The target is a Nudix hydrolase domain-containing protein: MQRMAYRVAGRLPSPLKRLIVRVHEAKFLVGVLGVVTDAEGRVLLFRHTYRPFAPWGLPSGLLKPNESPGDAIVREVREETGLTVEFVDILDVRSAARPRRLDVWLRCRALGGTVTPSPEVEDAAFFEFDSLPPLIVEQERFLRQHRSRLQS

We start from this antibody Fv, numbered sequentially along each chain: VH: QVQLVQSGAEVKKPGASVKVSCKASGYIFTYSYMNWVRQATGQGLEWMGGMNPKTGATGYAQKFQGRVTMTTNTAISTAYMELSSLRSEDTAVYYCVRGSPGVVSISSGGNPGPWGQGTLVTVSS VL: QSVLTQPPSASGTPGQRVTISCSGSSSNTGRFGASWYQQLPGTAPKLLIYSNNFRPSGVPDRFSGSKSGTSASLAIGGLQSEDEADYYCAARDKKNKLKWVFGGGTRLTVL

Structure prediction before any mutation:
């Protein structure tokens, strides 16, 4: 039954094949998270306006069309704080079922700028890895697991 | 506003000890290291040591190892520096300083924490 | 002897640009960012620059920093009479994450 469906799909015009895939396959939002370190090896955290529990967290946002994950984090940090960062490499890719989201975890390096608040981010600061404020469990675990690579 | 308010000036005799306090406000005390730096009259800045209030970990400059003890009381957001076996060369202004070099936060006034106002310790025979 | 090397003095006239150097080693400025402090007479030091070239809010943009290899530099553009002060560079050291090292300080005179 599944093999017959593939045979029929193979004969369709490309626009119709793409529509069939869009209707039948699971869809994920793509999130990006940046582990931004400064020249001292400290990590950048944002204090979010609308997070009553664990208001501090890693820079994050959603990927836009025609944008790489590296460009997304650079844009997000610039928009929210005015800081200039550079993308270094991908640390991990993780998926979640609710909401359906693929998260790309990126290593970044702070280059310069002056921290300026935004409507979503009321504060930003560089923290020592052994003096972090409370974070959500996933971020706290991730930073602990990757600490040696982030401080190299 | 981030503030570091230190205890008042002290006059000590050689061989005595001194304990300087530093009361912090305007930020969460355990989110930053605390450091102690001294400056003799007409001289440069000299790092004495620092600590992590969250973990209690300390690091002392070699010159002061064995004579200095840095502690905190996190319940009252206060750091302490105790220097023993005082000599005349220990006459200086003693500063507490929030964080490692270059800690900055918007909500704490946009700077690595202010330095404390300084505590003059005079050691005279 | 300070761990970081600075010239003991510098001078300039109002409106000029002045630079102050800070020479370190692979264990401090070669590994970590440099920071710069201004100390006005009779006051505690104040941060001007951190992580080589970051400026805290409230610090005028005529103050700037840079680093090449193990040597850091503070630049003060549009020099003003109130810039007359002592300037110190500082850095972390890789031997101990709590450790600071300082320069000997530079006395800036505005002529």
């Amino acid at each position: 039954m599944q093999r017959m469906a593939y045979r029929v799909a193979g004969r369709l015009p490309s626009p119709l094949k793409r529509l069939i895939v869009r209707v039948h396959e699971a869809k994920f939002l793509v999130g990006v998270l940046g582990v931004v370190t400064d020249a001292e090896g400290r990590v950048l955290l944002f204090r979010h306006t609308y997070r009553p529990f664990a208001p501090w967290g890693l820079p994050s946002g959603l990927l836009k069309p025609n944008e790489s994950p590296g460009d997304a984090i650079v844009r997000e940090v610039r928009e929210e704080t005015g800081l200039t960062v550079e993308f270094v490499d991908i640390l991990d890719v993780r998926s979640a079922a609710r909401p359906r989201r693929l998260d790309v975890w990126l290593r970044c390096r702070a280059l310069g700028g002056t921290v300026t608040p935004s409507p979503e981010v009321e504060d930003a600061a560089f923290f020592e890895f052994d003096s972090l404020p409370p974070l959500i469990v996933e971020q706290e675990r991730f930073l602990r697991q990757h600490r040696s690579r982030l401080q190299s | 506003q981030v503030q570091l308010v230190q205890s008042g000036a002290e006059v000590k005799k050689p061989g005595a000890s001194v304990k300087v306090s530093c009361k912090a406000s305007g930020y969460i005390f355990t989110y930053s290291y605390m450091n102690w730096v001294r400056q003799a009259t007409g001289q440069g800045l000299e790092w004495m040591g620092g600590m992590n209030p969250k973990t209690g970990a300390t690091g002392y400059a070699q010159k002061f190892q064995g004579r200095v003890t840095m502690t905190t009381n996190t319940a009252i957001s206060t750091a302490y520096m105790e220097l023993s076996s005082l000599r005349s060369e220990d006459t200086a202004v003693y500063y507490c300083v929030r964080g490692s070099p270059g800690v900055v936060s918007i909500s704490s006034g946009g700077n690595p924490g202010p330095w404390g106002q300084g505590t003059l310790v005079t050691v005279s025979s | 002897q300070s761990v970081l090397t600075q010239p003991p003095s510098a001078s300039g006239t109002p409106g000029q640009r002045v630079t102050i150097s800070c020479s370190g080693s692979s264990s401090n400025t070669g590994r970590f960012g440099a920071s710069w402090y201004q100390q006005l007479p009779g006051t505690a030091p104040k941060l001007l620059i951190y992580s080589n070239n970051f400026r805290p809010s409230g610090v005028p943009d005529r103050f700037s920093g840079s680093k090449s290899g193990t040597s850091a530099s503070l630049a003060i553009g549009g020099l003003q009479s109130e810039d007359e002060a002592d300037y110190y560079c500082a850095a972390r050291d890789k031997k101990n994450k709590l450790k600071w090292v300082f320069g000997g300080g530079t006395r800036l005179t505005v002529l």

Every structure and outcome here is computed rather than measured.

## Heavy Lys54Val

We begin in CDR-H2, where heavy Lys54 rests against target Ser131 and hydrogen-bonds to the backbone of target Leu132. Were the binder to take on Lys54Val, the predicted result would be a large loss of binding. Valine only grazes Ser131, and neighbouring contacts with target Asp130 disappear. It probably lacks both the reach and the polar tip this position needs.

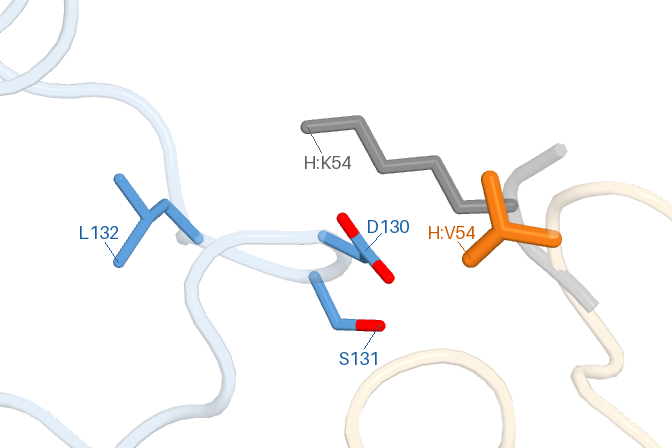
Heavy Lys54Val by target Asp130, Ser131 and Leu132, with the old side chain gray, the new orange and the target blue. These views use one predicted model apiece and draw its polar contacts as dashes; the discussion ignores those that don't recur across predictions.

## Light Phe54Tyr

In CDR-L2, light Phe54 lies against target Leu83, Ala110, Leu111, Gly112 and Phe126. Applied to the best design so far, Phe54Tyr is predicted to be roughly binding-neutral, so phenylalanine stays. Tyrosine touches only Leu111 and Gly112, which suggests that the other contacts contribute little.

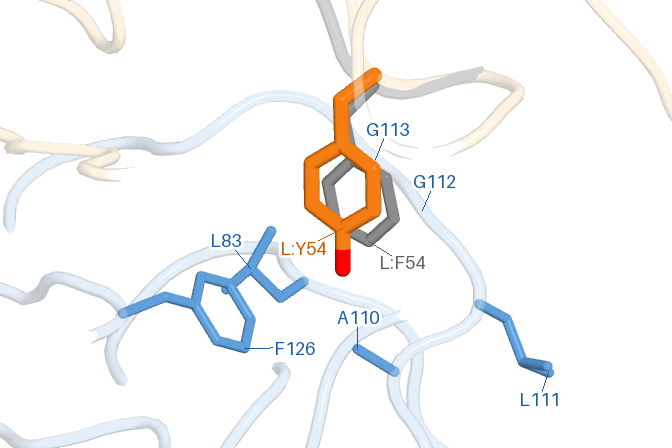
Light Phe54Tyr by target Leu83, Leu111, Gly112 and Phe126.

## Heavy Tyr33Ile

Heavy Tyr33, in CDR-H1, touches target Glu128 and Asp130, hydrogen-bonding to the latter. The Tyr33Ile variant shows poorer predicted binding. Isoleucine still meets Glu128 but loses Asp130, as does light Lys97, which had a salt bridge there. A long ring ending in a hydroxyl probably suits this acidic loop better.

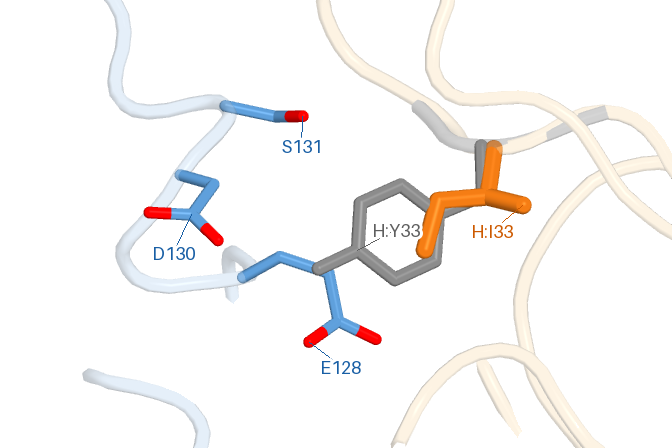
Heavy Tyr33Ile by target Glu128, Asp130 and Ser131.

## Heavy Gly102Ile

Now to CDR-H3, where the backbone of heavy Gly102 hydrogen-bonds to target Arg42. In this binder, Gly102Ile boosts predicted binding, and we carry it forward.

The pose shifts. Isoleucine settles against target Glu128, and their backbones share a hydrogen bond. Heavy Val103 now meets target Phe127, and heavy Val104 meets Arg42. Heavy Tyr33 moves its hydrogen bond from target Asp130 to Glu128, while heavy Tyr31 leaves target Phe127 and Pro133. Replacing flexible glycine with a beta-branched residue may favor an extended loop that can lie along the target's strand.

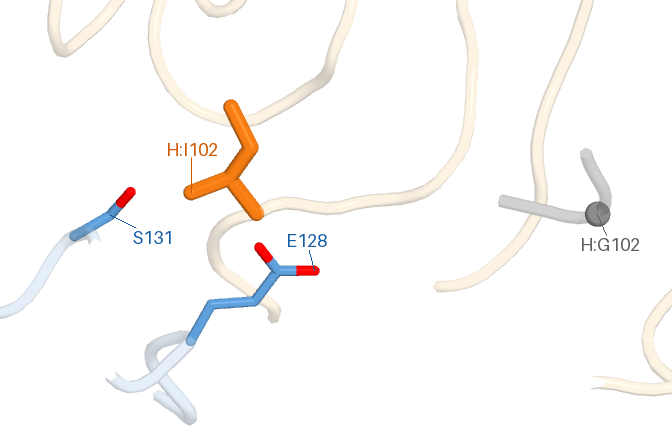
Heavy Gly102Ile by target Glu128 and Ser131, with the old binder laid onto the new pose.

## Heavy Gly99Arg

Heavy Gly99, in the same loop, makes no consistent contact with the target. When Gly99Arg is applied, modelled binding should weaken sharply. Arginine finds no lasting partner either, and the pose shifts again, bringing CDR-L2 against target Ala110 and Leu111. The contacts don't explain the loss; perhaps the loop needs glycine's small size or flexibility here.

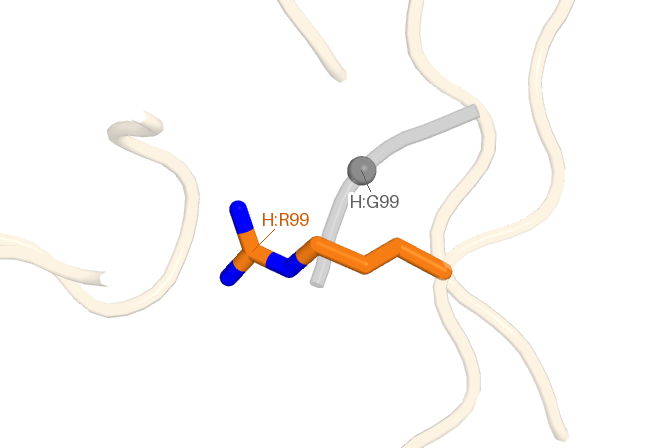
Heavy Gly99Arg, with no target residue close enough to draw.

## Heavy Ser105Tyr

Further along CDR-H3, heavy Ser105 touches target Ala125. The prediction for Ser105Tyr is essentially affinity-neutral, so we keep serine. Tyrosine adds target Trp56 and Asp123, and heavy Ile106 reaches target Thr81. Notice that touching more of the target brings no evident benefit.

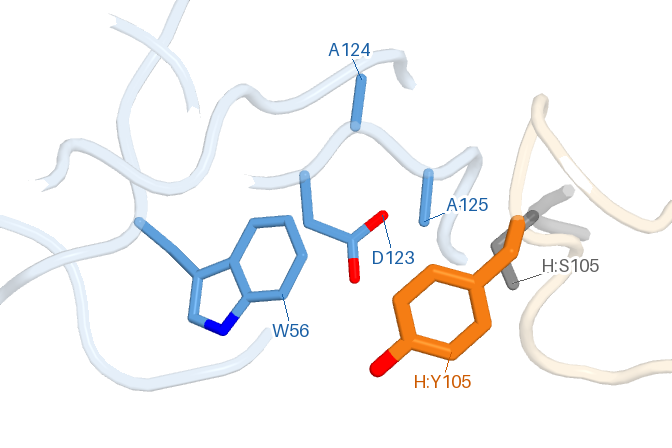
Heavy Ser105Tyr by target Trp56, Asp123 and Ala125.

## Heavy Asn52Ser

Back in CDR-H2, heavy Asn52 hydrogen-bonds to target Ser131. Were the binder to take on Asn52Ser, we would expect a loss of binding. Serine makes no lasting contact with the target. It can form hydrogen bonds, but is probably too short to span this gap.

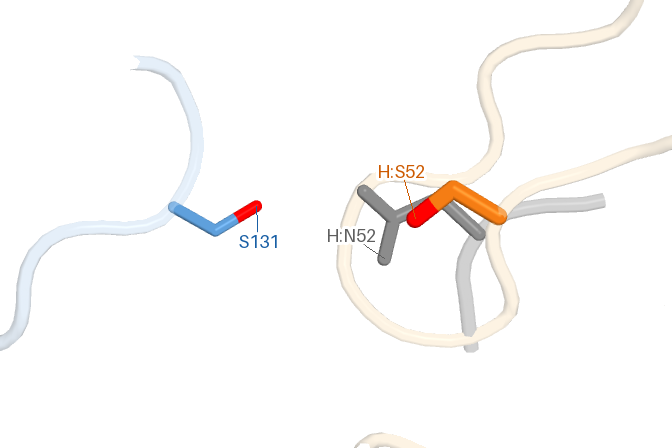
Heavy Asn52Ser by target Ser131.

## Light Arg92Gly

Light Arg92, in CDR-L3, forms a salt bridge with target Glu128 but also sits near the like charge of target Arg42. Applied to the best design so far, Arg92Gly strongly disfavors predicted binding. Glycine has no hold on the target, so the salt bridge apparently outweighs any repulsion.

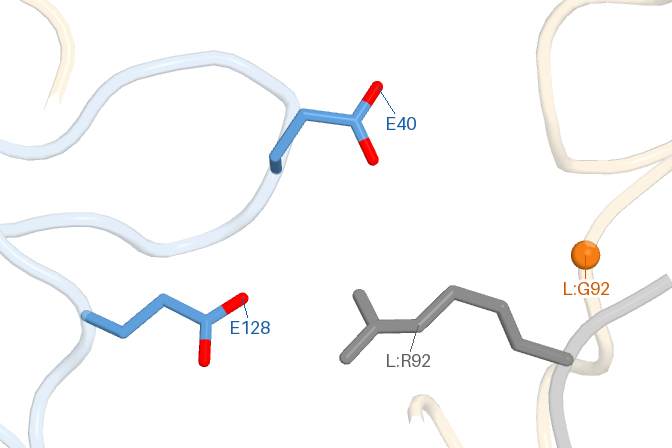
Light Arg92Gly by target Glu40 and Glu128.

## Heavy Val104Glu

In CDR-H3, heavy Val104 leans on target Arg42, and its backbone hydrogen-bonds to that of target Phe126. The Val104Glu variant shows far poorer predicted binding. You might expect glutamate to pair with Arg42, but the complex can't be placed reliably, so we have no contacts to read. Possibly the backbone pairing depends on a compact, nonpolar side chain that favors strands.

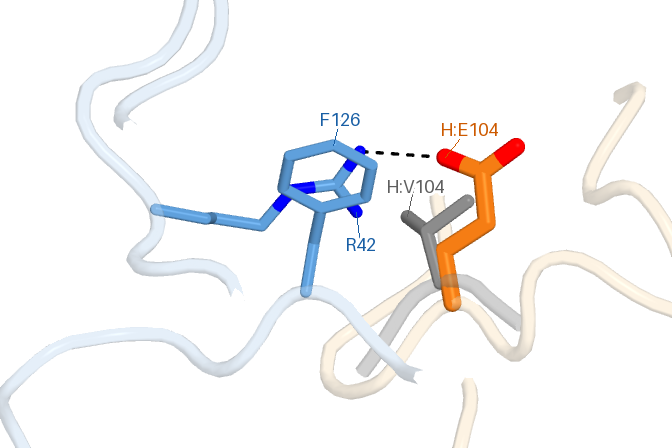
Heavy Val104Glu by target Arg42 and Phe126.

## Light Phe32Tyr

Light Phe32, in CDR-L1, lies against target Glu40. In this binder, Phe32Tyr hardly alters predicted binding, and we leave it behind. The ring keeps the same contact, and the hydroxyl seems to add nothing.

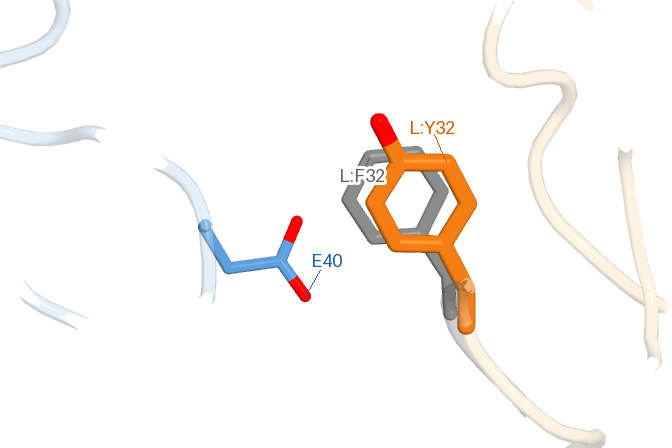
Light Phe32Tyr by target Glu40, with the old binder laid onto the new pose.

## Light Phe54Gln

We return to light Phe54 in CDR-L2, which has no stable target contact in the current pose. When Phe54Gln is applied, modelled binding should strengthen, and this becomes the best design so far. Glutamine doesn't engage the target either, although heavy Thr55 now touches target Ser131. Local contacts don't explain the gain, so the effect may be indirect.

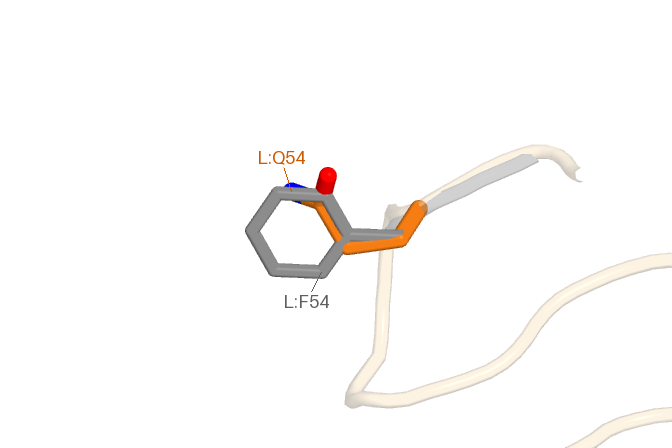
Light Phe54Gln, with the old binder laid onto the new pose and no target residue close enough to draw.

## Heavy Ser105Tyr, revisited

With light Gln54 in place, heavy Ser105 still touches target Ala125. This time the prediction for Ser105Tyr is affinity-reducing. Tyrosine again adds target Trp56 and Asp123, and heavy Ile106 gains target Thr81, Leu83 and a backbone hydrogen bond with Ala124. But heavy Thr55 lets go of target Ser131. Bulk here may add contacts of little value while disturbing the fit elsewhere.

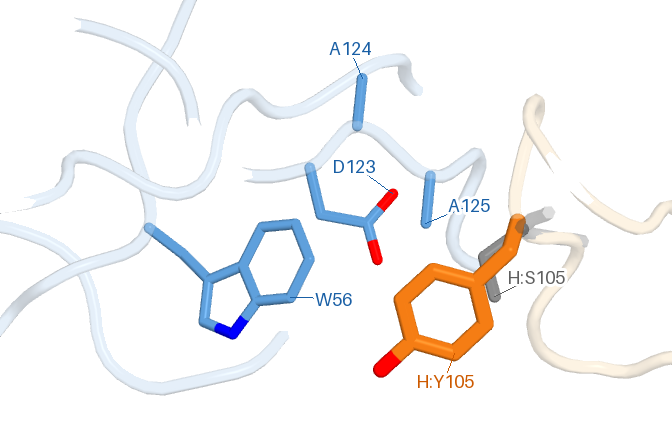
Heavy Ser105Tyr by target Trp56, Asp123, Ala124 and Ala125.

## Heavy Ile106Arg

Next door in CDR-H3, heavy Ile106 only brushes target Val115 and Asp123. Were the binder to take on Ile106Arg, the predicted result would be an improvement in binding, so we adopt it. Arginine lies against target Pro117, while heavy Ser105 leaves target Ala125. The longer side chain probably reaches this target loop more easily. Nearby acidic residues may also welcome its charge, though no salt bridge appears.

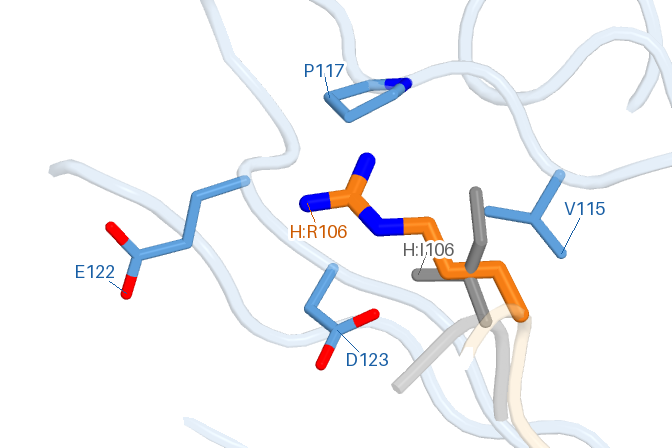
Heavy Ile106Arg by target Val115, Pro117, Glu122 and Asp123.

## Heavy Asn52Tyr

In CDR-H2, heavy Asn52 still hydrogen-bonds to target Ser131. Applied to the best design so far, Asn52Tyr disfavors predicted binding. Tyrosine keeps that bond, and heavy Ile102 gains contact with target Glu128, but heavy Lys54 and Thr55 both lose Ser131. The large ring likely crowds its neighbours away.

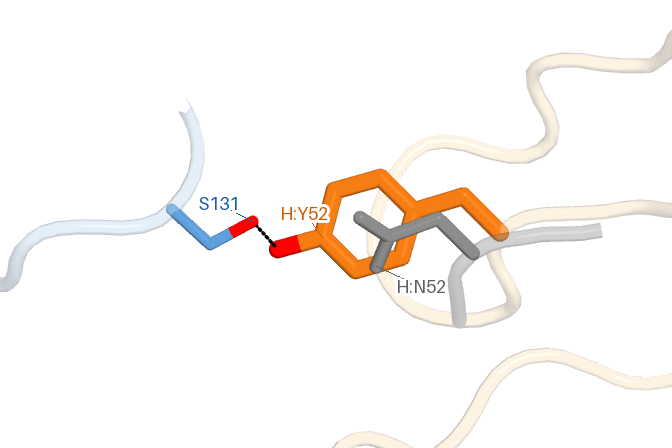
Heavy Asn52Tyr by target Ser131.

## Light Arg92Tyr

In CDR-L3, light Arg92 now forms salt bridges with target Glu40 and Glu128, still close to target Arg42. The Arg92Tyr variant shows far poorer predicted binding. No trustworthy pose emerges, so its contacts are unknown. Since neither tiny glycine nor bulky tyrosine substitutes, the positive charge is probably what matters.

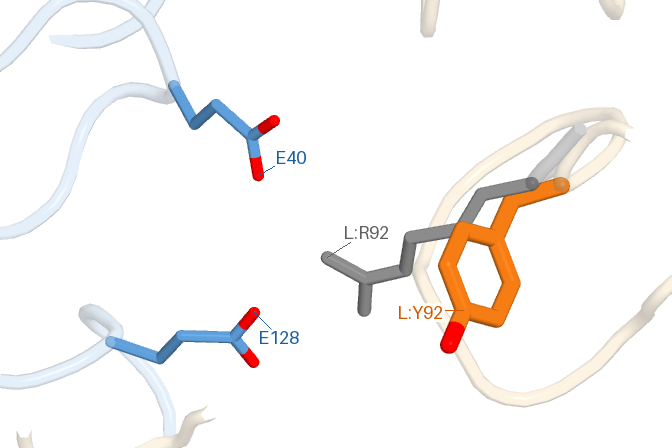
Light Arg92Tyr by target Glu40 and Glu128, with the variant laid onto the earlier design's pose.

## What this target wants

The best design overall carries heavy Gly102Ile + heavy Ile106Arg + light Phe54Gln. It is predicted to bind far better than the start, with a confidently modelled interface.

Here is its sequence: VH: QVQLVQSGAEVKKPGASVKVSCKASGYIFTYSYMNWVRQATGQGLEWMGGMNPKTGATGYAQKFQGRVTMTTNTAISTAYMELSSLRSEDTAVYYCVRGSPIVVSRSSGGNPGPWGQGTLVTVSS VL: QSVLTQPPSASGTPGQRVTISCSGSSSNTGRFGASWYQQLPGTAPKLLIYSNNQRPSGVPDRFSGSKSGTSASLAIGGLQSEDEADYYCAARDKKNKLKWVFGGGTRLTVL

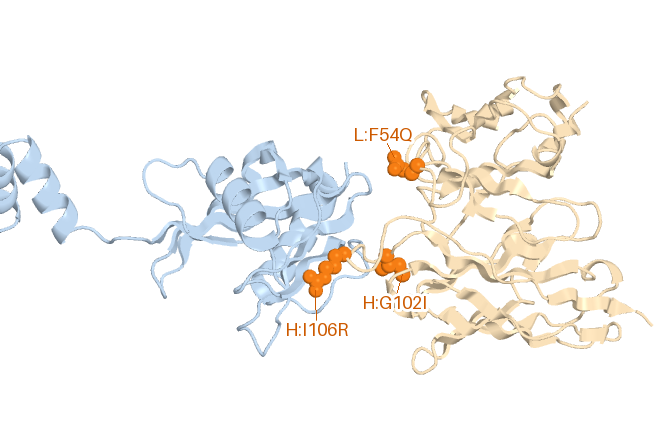
The final complex, with the target pale blue, the binder pale orange and the changed side chains as orange spheres.

The predictions favor a CDR-H3 that pairs its backbone with target Phe126 and Glu128, using nonpolar, beta-branched residues at heavy 102 to 104 that also cover target Phe127 and Arg42. Around that core, they favor arginine at light 92 for target Glu40 and Glu128, tyrosine at heavy 33 for Glu128, and arginine's reach at heavy 106 for target Pro117. Target Ser131 is best served by a medium-sized polar residue at heavy 52 and a long lysine at heavy 54. Away from the interface, light 54 does better with glutamine.

They disfavor removing the charge at light 92, putting glutamate at heavy 104 or arginine at heavy 99, shortening heavy 33 or 54, and resizing heavy 52. They also favor leaving heavy 105 small, since tyrosine's extra contacts there bring no predicted gain.